Mutating a minibinder against a bacterial Fido domain

The target is a bacterial Fido domain-containing protein: MPPRIYPTVAETIEAHRLLMEEFGGLHGIRDKGLLESAVLRPQNGYYGNLIEEASALMESLANNHAFIDGNKRVSFVMTDAMLRANGYFLDVEPHEGHKLITEAMEKNRFRFPMIRDWIASIVKRLPA

The starting design is a 94-residue minibinder: MEEEEDEVEEEFTNPRVLIRLSVALYRFFFELSDNGGLTPEEIEEAIEEFFEVLDERAEELVAEDGDELDEEEVEQFKKLIAAIRDEIIEYFSN

Co-folded model of the target and the binder:
Amino acid sequence: MPPRIYPTVAETIEAHRLLMEEFGGLHGIRDKGLLESAVLRPQNGYYGNLIEEASALMESLANNHAFIDGNKRVSFVMTDAMLRANGYFLDVEPHEGHKLITEAMEKNRFRFPMIRDWIASIVKRLPA
Amino acid sequence: MEEEEDEVEEEFTNPRVLIRLSVALYRFFFELSDNGGLTPEEIEEAIEEFFEVLDERAEELVAEDGDELDEEEVEQFKKLIAAIRDEIIEYFSN
Repeated sequence: MPPRIYPTVAETIEAHRLLMEEFGGLHGIRDKGLLESAVLRPQNGYYGNLIEEASALMESLANNHAFIDGNKRVSFVMTDAMLRANGYFLDVEPHEGHKLITEAMEKNRFRFPMIRDWIASIVKRLPA
Repeated sequence: MEEEEDEVEEEFTNPRVLIRLSVALYRFFFELSDNGGLTPEEIEEAIEEFFEVLDERAEELVAEDGDELDEEEVEQFKKLIAAIRDEIIEYFSN
């Protein structure tokens, strides 16, 4: 059983750069400390399984506002990438996922319990 | 129990490449949605074309700048993207 693979800060910054290039948006990190905190949160020893770790990553990247722009897209993509590195993925269309995140954040409901339940409902094992 | 650990170790797990794949998939589906009005056949064709490009560029994606090419890793990546393509096509068939 291989050890769990976690994203790095450098990888998250690269994903953000690619997303801003592809979708447009303002480049830049608003708060590097908040970015580091978000990226490291999954491996702080508090979470009991991969779904909870993925949920912590997604919540923090979406809500910490560590980037000037694109925080929602980065939160989805990095969570999906972390899951893929560990043998899973988010089985949801990205546009549908983005809409869900946007609507939940507008209502201040995109928080760990909702995110955990959502990820649990859409996570799937990568095909062999 | 014959091959449990060795099989797991041969899965494609390169995080750098998986991040690029995740970004590419994310963009593709947003572009696909923005072209509303496509028939199911056109959607499937677009999916097949996208994954043909990924397969053609697999060596570039796996062995980016200065890295030595690992043919086994490239083959494993190609198998992964073929499986993902099949899952996505199945999704749009329902």

The binder lays its first helix across target helices bearing Leu18, Leu19, Phe23, Val77 and Ala81, a hydrophobic patch bordered by Glu14, Glu22, Asp80 and Arg84. It also reaches the target's Glu93, Pro94 and His95, while its third helix meets target Leu126 and Pro127. Every structure and outcome here is computed, and none comes from an experiment. Each step is compared with the parent, the best design so far.

1. Problem: Binder Ser22, in the first helix, hydrogen-bonds to target Asp80 and touches Ala81. Binder Ala83, in the third, touches target Pro127. What happens with leucine in place of each? Solution: Predicted binding is improved, and both mutations are kept. Leu22 lies against target Asp80, Ala81 and Arg84, Leu83 has no steady contact, and binder Glu87 gains a salt bridge to target Arg84. Extra buried surface at position 22 may help, but the mutations are not tested separately.

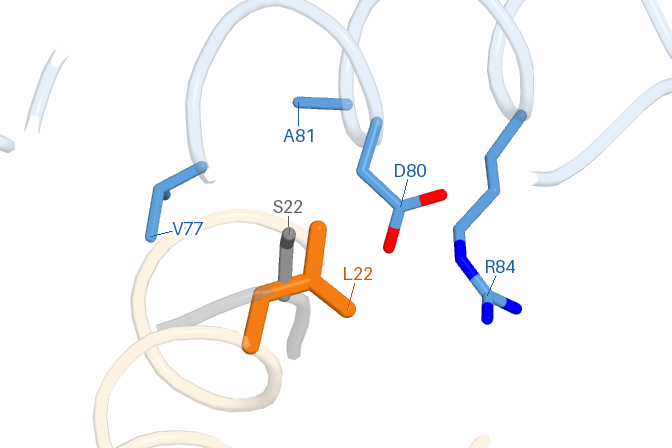
Leucine in place of Ser22 near target Asp80, Ala81 and Arg84, with the old side chain gray, the new one orange and target residues blue. Here and below, any dashes link polar atoms that lie close in one sampled model; the description keeps to bonds found in a majority of the models.

2. Problem: Farther along the first helix, binder Ser33 touches target His95 and hydrogen-bonds to it. How does valine fare in its place? Solution: The variant is inferior by the score and is dropped. Valine still touches the histidine but has no hydroxyl, so the missing hydrogen bond is a likely cost.

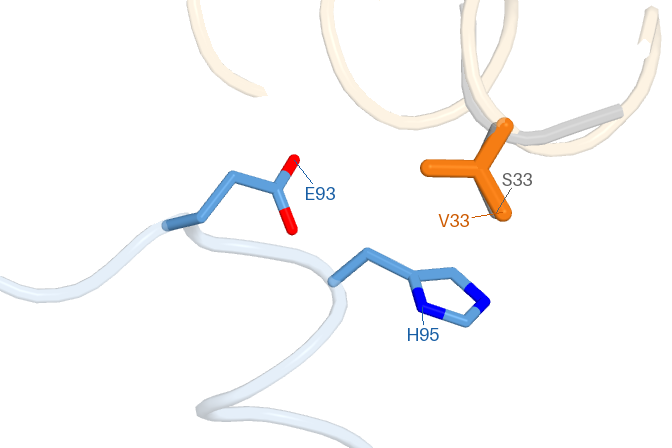
Valine in place of Ser33, with target Glu93 and His95.

3. Problem: Binder Phe12, in a loop, rests on target Arg84 and Leu126. Binder Glu87, in the third helix, pairs with that arginine and touches target Phe89. What about leucine in place of Phe12 and lysine in place of Glu87? Solution: Predicted binding is much weaker, and the parent stays. The variant cannot be placed reliably on the target. A positive charge facing Arg84 is a plausible cause, though this step cannot separate the mutations.

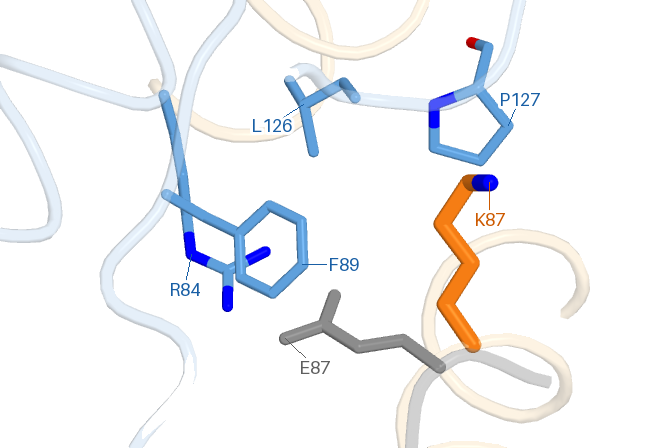
Lysine in place of Glu87, laid onto the parent's pose, with target Arg84, Phe89, Leu126 and Pro127.

4. Problem: Binder Ala24, in the first helix, has no lasting contact with the target. What does lysine in its place do? Solution: The mutation is expected to enhance affinity and joins the parent. Lys24 reaches target Glu22 and forms a salt bridge, probably taking advantage of an acid that alanine is too short to meet.

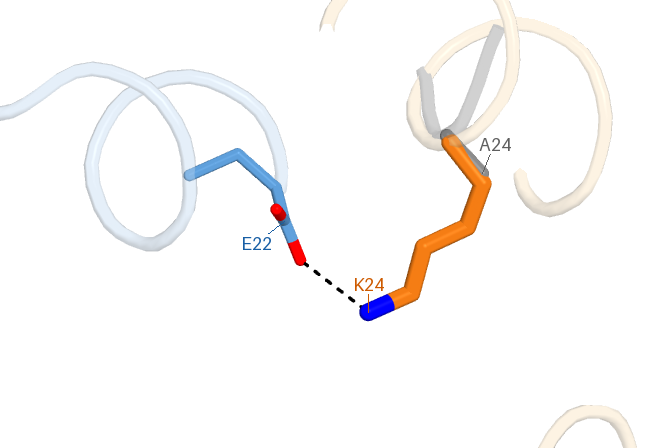
Lysine in place of Ala24, with target Glu22.

5. Problem: Binder Asp34, also in the first helix, makes no steady target contact. Does glutamate in its place matter? Solution: The change is computed to be favorable and is carried forward. Glu34 also stays clear of the target, so contacts do not explain the gain. Glutamate generally suits helices better than aspartate, which may contribute.

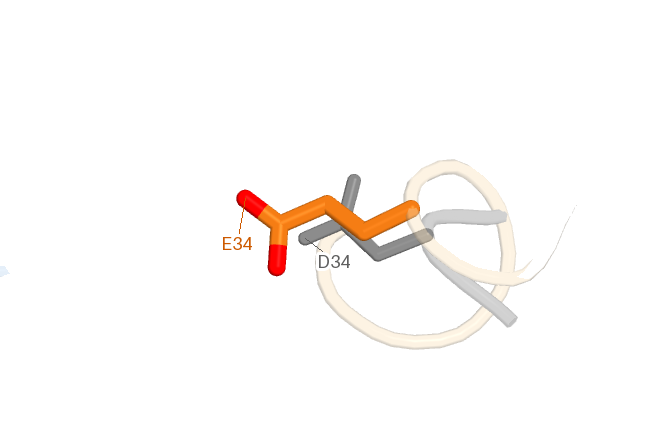
Glutamate in place of Asp34, with no target residue near enough to draw.

6. Problem: In the first helix, binder Tyr26 sits against target Arg73, Phe76, Val77 and Pro94, and binder Phe30 against target Phe23 and His95. What follows from tryptophan in place of Tyr26 and isoleucine in place of Phe30? Solution: Predicted binding is sharply reduced, and neither is kept. Trp26 adds target Leu19, Phe23 and His98, and Ile30 retains the old partners, but binder Ser33 loses target His95. The larger ring may crowd the interface, or isoleucine may fit poorly.

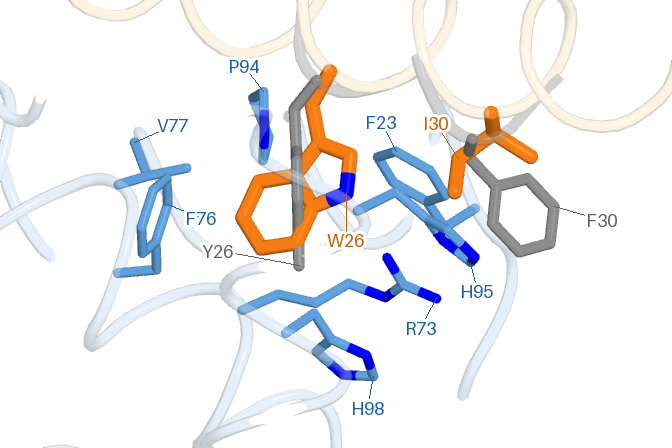
Tryptophan in place of Tyr26 and isoleucine in place of Phe30, with target Phe23, Phe76, Val77, Pro94 and His95.

7. Problem: Binder Arg27, in the first helix, lies along target Glu22 and Phe23 and hydrogen-bonds to the backbone of Glu22. How does glutamine in its place compare? Solution: Predicted binding is essentially unchanged, so the parent stands. Gln27 touches the same residues without the hydrogen bond, suggesting that neither that bond nor the charge is essential.

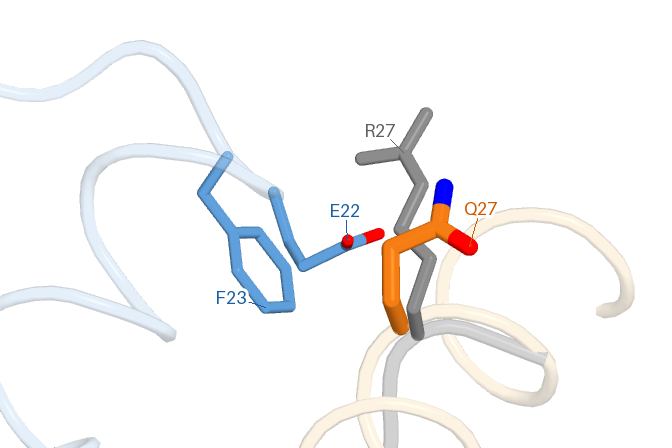
Glutamine in place of Arg27, with target Glu22 and Phe23.

8. Problem: Two binder loop residues lie near target acids: Pro15 touches Glu11, and Glu64 sits close to Glu14. What comes of leucine in place of Pro15 and arginine in place of Glu64? Solution: The pair is computed to be unfavorable and is set aside. The binder shifts, Leu15 meets target Pro7, Glu11 and Ala85, and Arg64 finds no steady partner. Removing a like-charge pairing does not guarantee a gain, though either mutation could be responsible here.

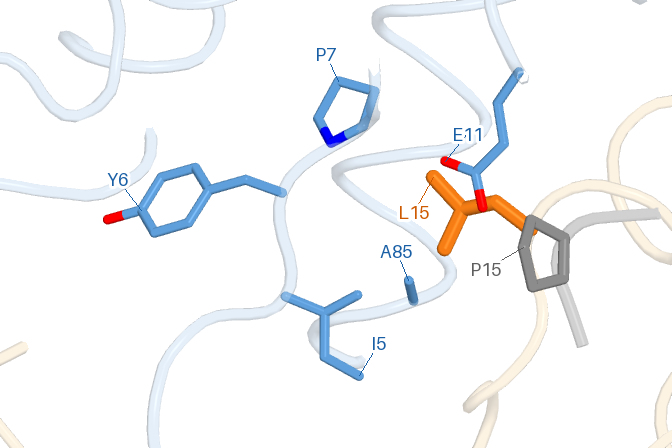
Leucine in place of Pro15, with target Pro7, Glu11 and Ala85.

9. Problem: Binder Glu87 still pairs with target Arg84 and touches Phe89. What does lysine in its place do alone? Solution: This design is far inferior by the score and is discarded. Lys87 touches target Pro127 instead, the salt bridge is gone, and binder Ser33 loses its hydrogen bond to target His95. The acid probably helps anchor the third helix, and its replacement could account for much of step 3.

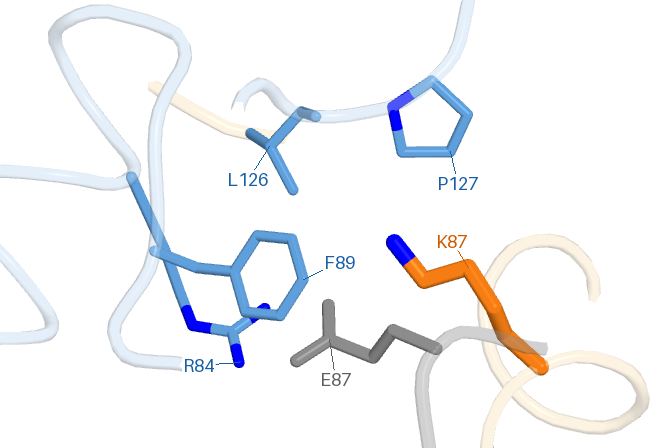
Lysine in place of Glu87, with target Arg84, Phe89 and Pro127.

10. Problem: Binder Arg27 contacts target Phe23 and Glu22, including the latter's backbone. What about isoleucine in its place? Solution: The mutation is expected to reduce affinity greatly, so arginine remains. Ile27 touches the same residues, but binder Val23 and Lys24 stop packing against target Glu22. Since glutamine is tolerated, the position seems to prefer a flexible, polar side chain to a branched hydrophobic one.

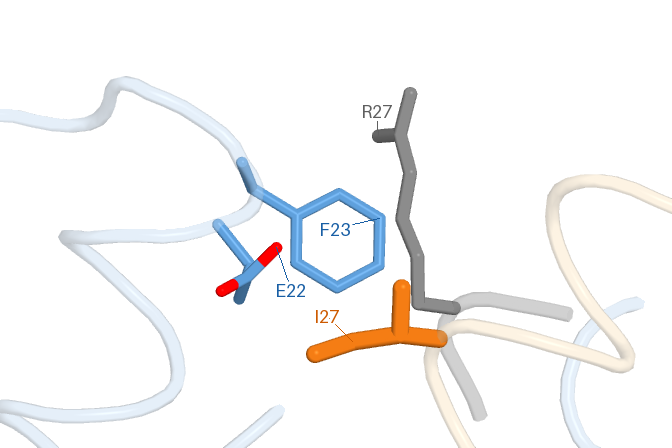
Isoleucine in place of Arg27, with target Glu22 and Phe23.

11. Problem: Binder Pro15, just before the first helix, touches target Glu11. How does leucine in its place fare by itself? Solution: Predicted binding is stronger, and this becomes the parent. Leu15 spreads over target Pro7, Glu11, Ala81 and Ala85, while binder Phe12 leaves target Arg84 and Leu126. Leucine likely covers this largely nonpolar corner better. The setback in step 8 thus points to Arg64, alone or in combination.

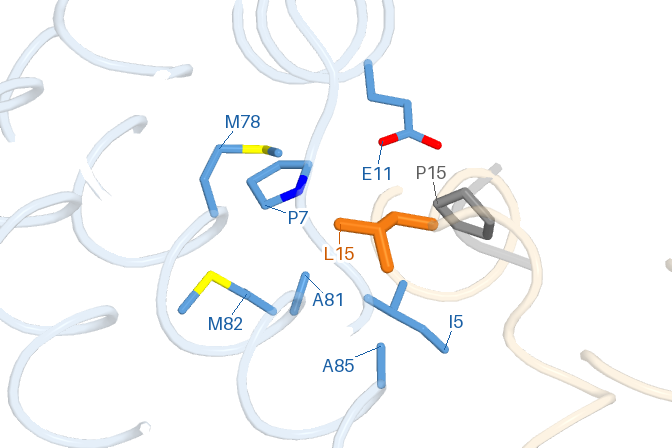
Leucine in place of Pro15, with target Pro7, Glu11, Ala81 and Ala85.

12. Problem: Binder Phe29, in the first helix, rests on target Glu93 and Pro94. What is the effect of histidine in its place? Solution: Predicted binding is greatly reduced, and phenylalanine stays. His29 keeps both partners and hydrogen-bonds to Glu93, but binder Ser33 loses its bond to target His95, and binder Leu18 and Leu22 lose some packing. The new bond apparently cannot make up for a larger, more hydrophobic ring.

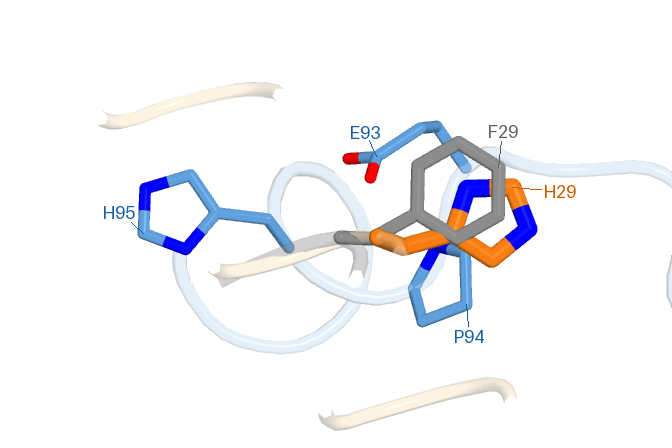
Histidine in place of Phe29, with target Glu93, Pro94 and His95.

13. Problem: Binder Arg16, in the first helix, grazes target Glu11, and binder Phe92, in the third, grazes target Glu93. What happens with glutamine in place of Arg16 and leucine in place of Phe92? Solution: The pair is computed to be strongly unfavorable and is dropped. Gln16 touches target Glu14, Leu92 has no steady contact, and binder Ser33 again loses its hydrogen bond. Such marginal contacts hardly explain the loss, which may involve charge or the binder's own packing.

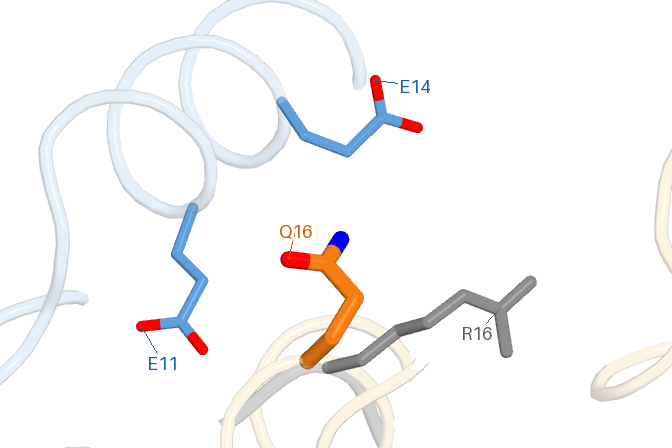
Glutamine in place of Arg16, with target Glu11 and Glu14.

14. Problem: Binder Tyr26 now lies against target Phe23, Phe76, Val77 and Pro94. How does asparagine in its place compare? Solution: It is superior by the score and is adopted. Asn26 only brushes those residues, while binder Leu25 gains target Pro94 and binder Arg20 gains target Leu18. A smaller side chain may let the helix settle, consistent with the tryptophan variant in step 6.

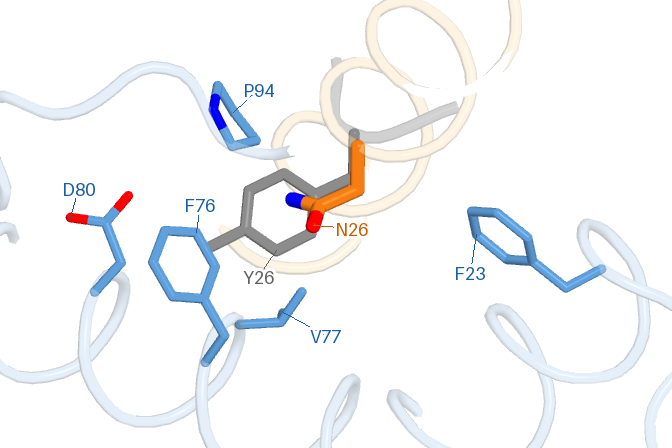
Asparagine in place of Tyr26, with target Phe23, Phe76, Val77 and Pro94.

15. Problem: Binder Glu4 and Glu11, in the opening loop, have no steady target contacts. What about leucine in place of Glu4 and lysine in place of Glu11? Solution: Predicted binding stays about level, and the parent is retained. Leu4 remains free, Lys11 skims target Ala85, and binder Leu15 loses a backbone hydrogen bond to target Glu11. These side chains seem peripheral.

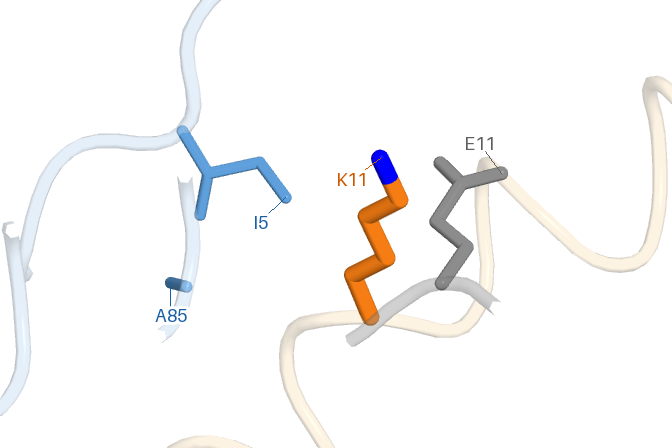
Lysine in place of binder Glu11, the old binder laid onto the new pose, with target Ile5 and Ala85.

16. Problem: In the current parent, binder Glu87 keeps its salt bridge to target Arg84 and its contact with Phe89. What does lysine in its place do in this background? Solution: Predicted binding is weaker, so glutamate stays. Lys87 touches Phe89 and pairs with target Asp91, and binder Tyr91 gains hydrogen bonds to target Asp91 and the Val92 backbone. These may soften the loss relative to step 9, but Arg84 appears to be the more valuable partner.

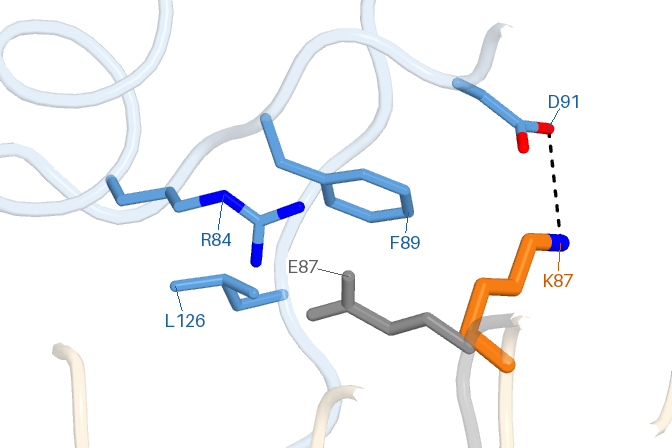
Lysine in place of Glu87, with target Arg84, Phe89 and Asp91.

17. Problem: Binder Phe12 now touches target Ala85. Binder Arg20, in the first helix, pairs with target Glu14, touches Leu18 and sits near the like-charged Arg17. What follows from lysine in place of each? Solution: Predicted binding is about the same, and the parent stands. Lys12 has no steady contact, and Lys20 only brushes target Leu18. Losing the salt bridge may be offset by less repulsion from Arg17.

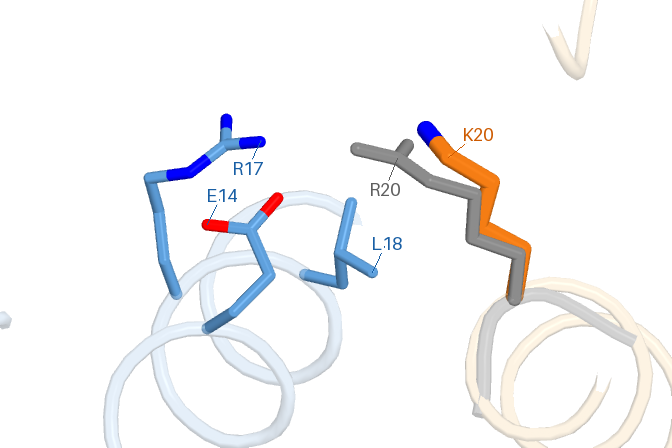
Lysine in place of Arg20, with target Glu14, Arg17 and Leu18.

The best design comes from step 14 and carries Leu15, Leu22, Lys24, Asn26, Glu34 and Leu83. It is far superior to the start by the score, with a confidently predicted interface: MEEEEDEVEEEFTNLRVLIRLLVKLNRFFFELSENGGLTPEEIEEAIEEFFEVLDERAEELVAEDGDELDEEEVEQFKKLIALIRDEIIEYFSN

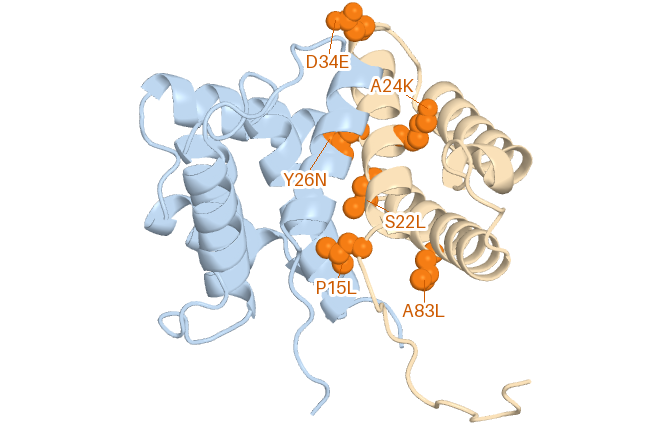
The final complex, with the target pale blue, the binder pale orange and side chains that differ from the start as orange spheres.

The predictions favor a hydrophobic face on and just before the binder's first helix. Leu15, Leu18, Ile19 and Leu22 cover the target surface around Pro7, Ala15, Met78 and Ala81, and binder Val23 meets target Leu18 and Leu19. Binder Phe29 and Phe30 rest on target Pro94 and Phe23, respectively. Around that face, the predictions favor lysine at binder position 24 for target Glu22, serine at 33 for target His95, and glutamate at 87 for target Arg84. Position 27 accepts a flexible polar side chain, 26 does better with small asparagine than with tyrosine, and 34 prefers glutamate to aspartate.

They argue against lysine at 87, isoleucine at 27, histidine at 29 and valine at 33. Arginine at 64 is also suspect, as are the pairs Trp26 with Ile30 and Gln16 with Leu92.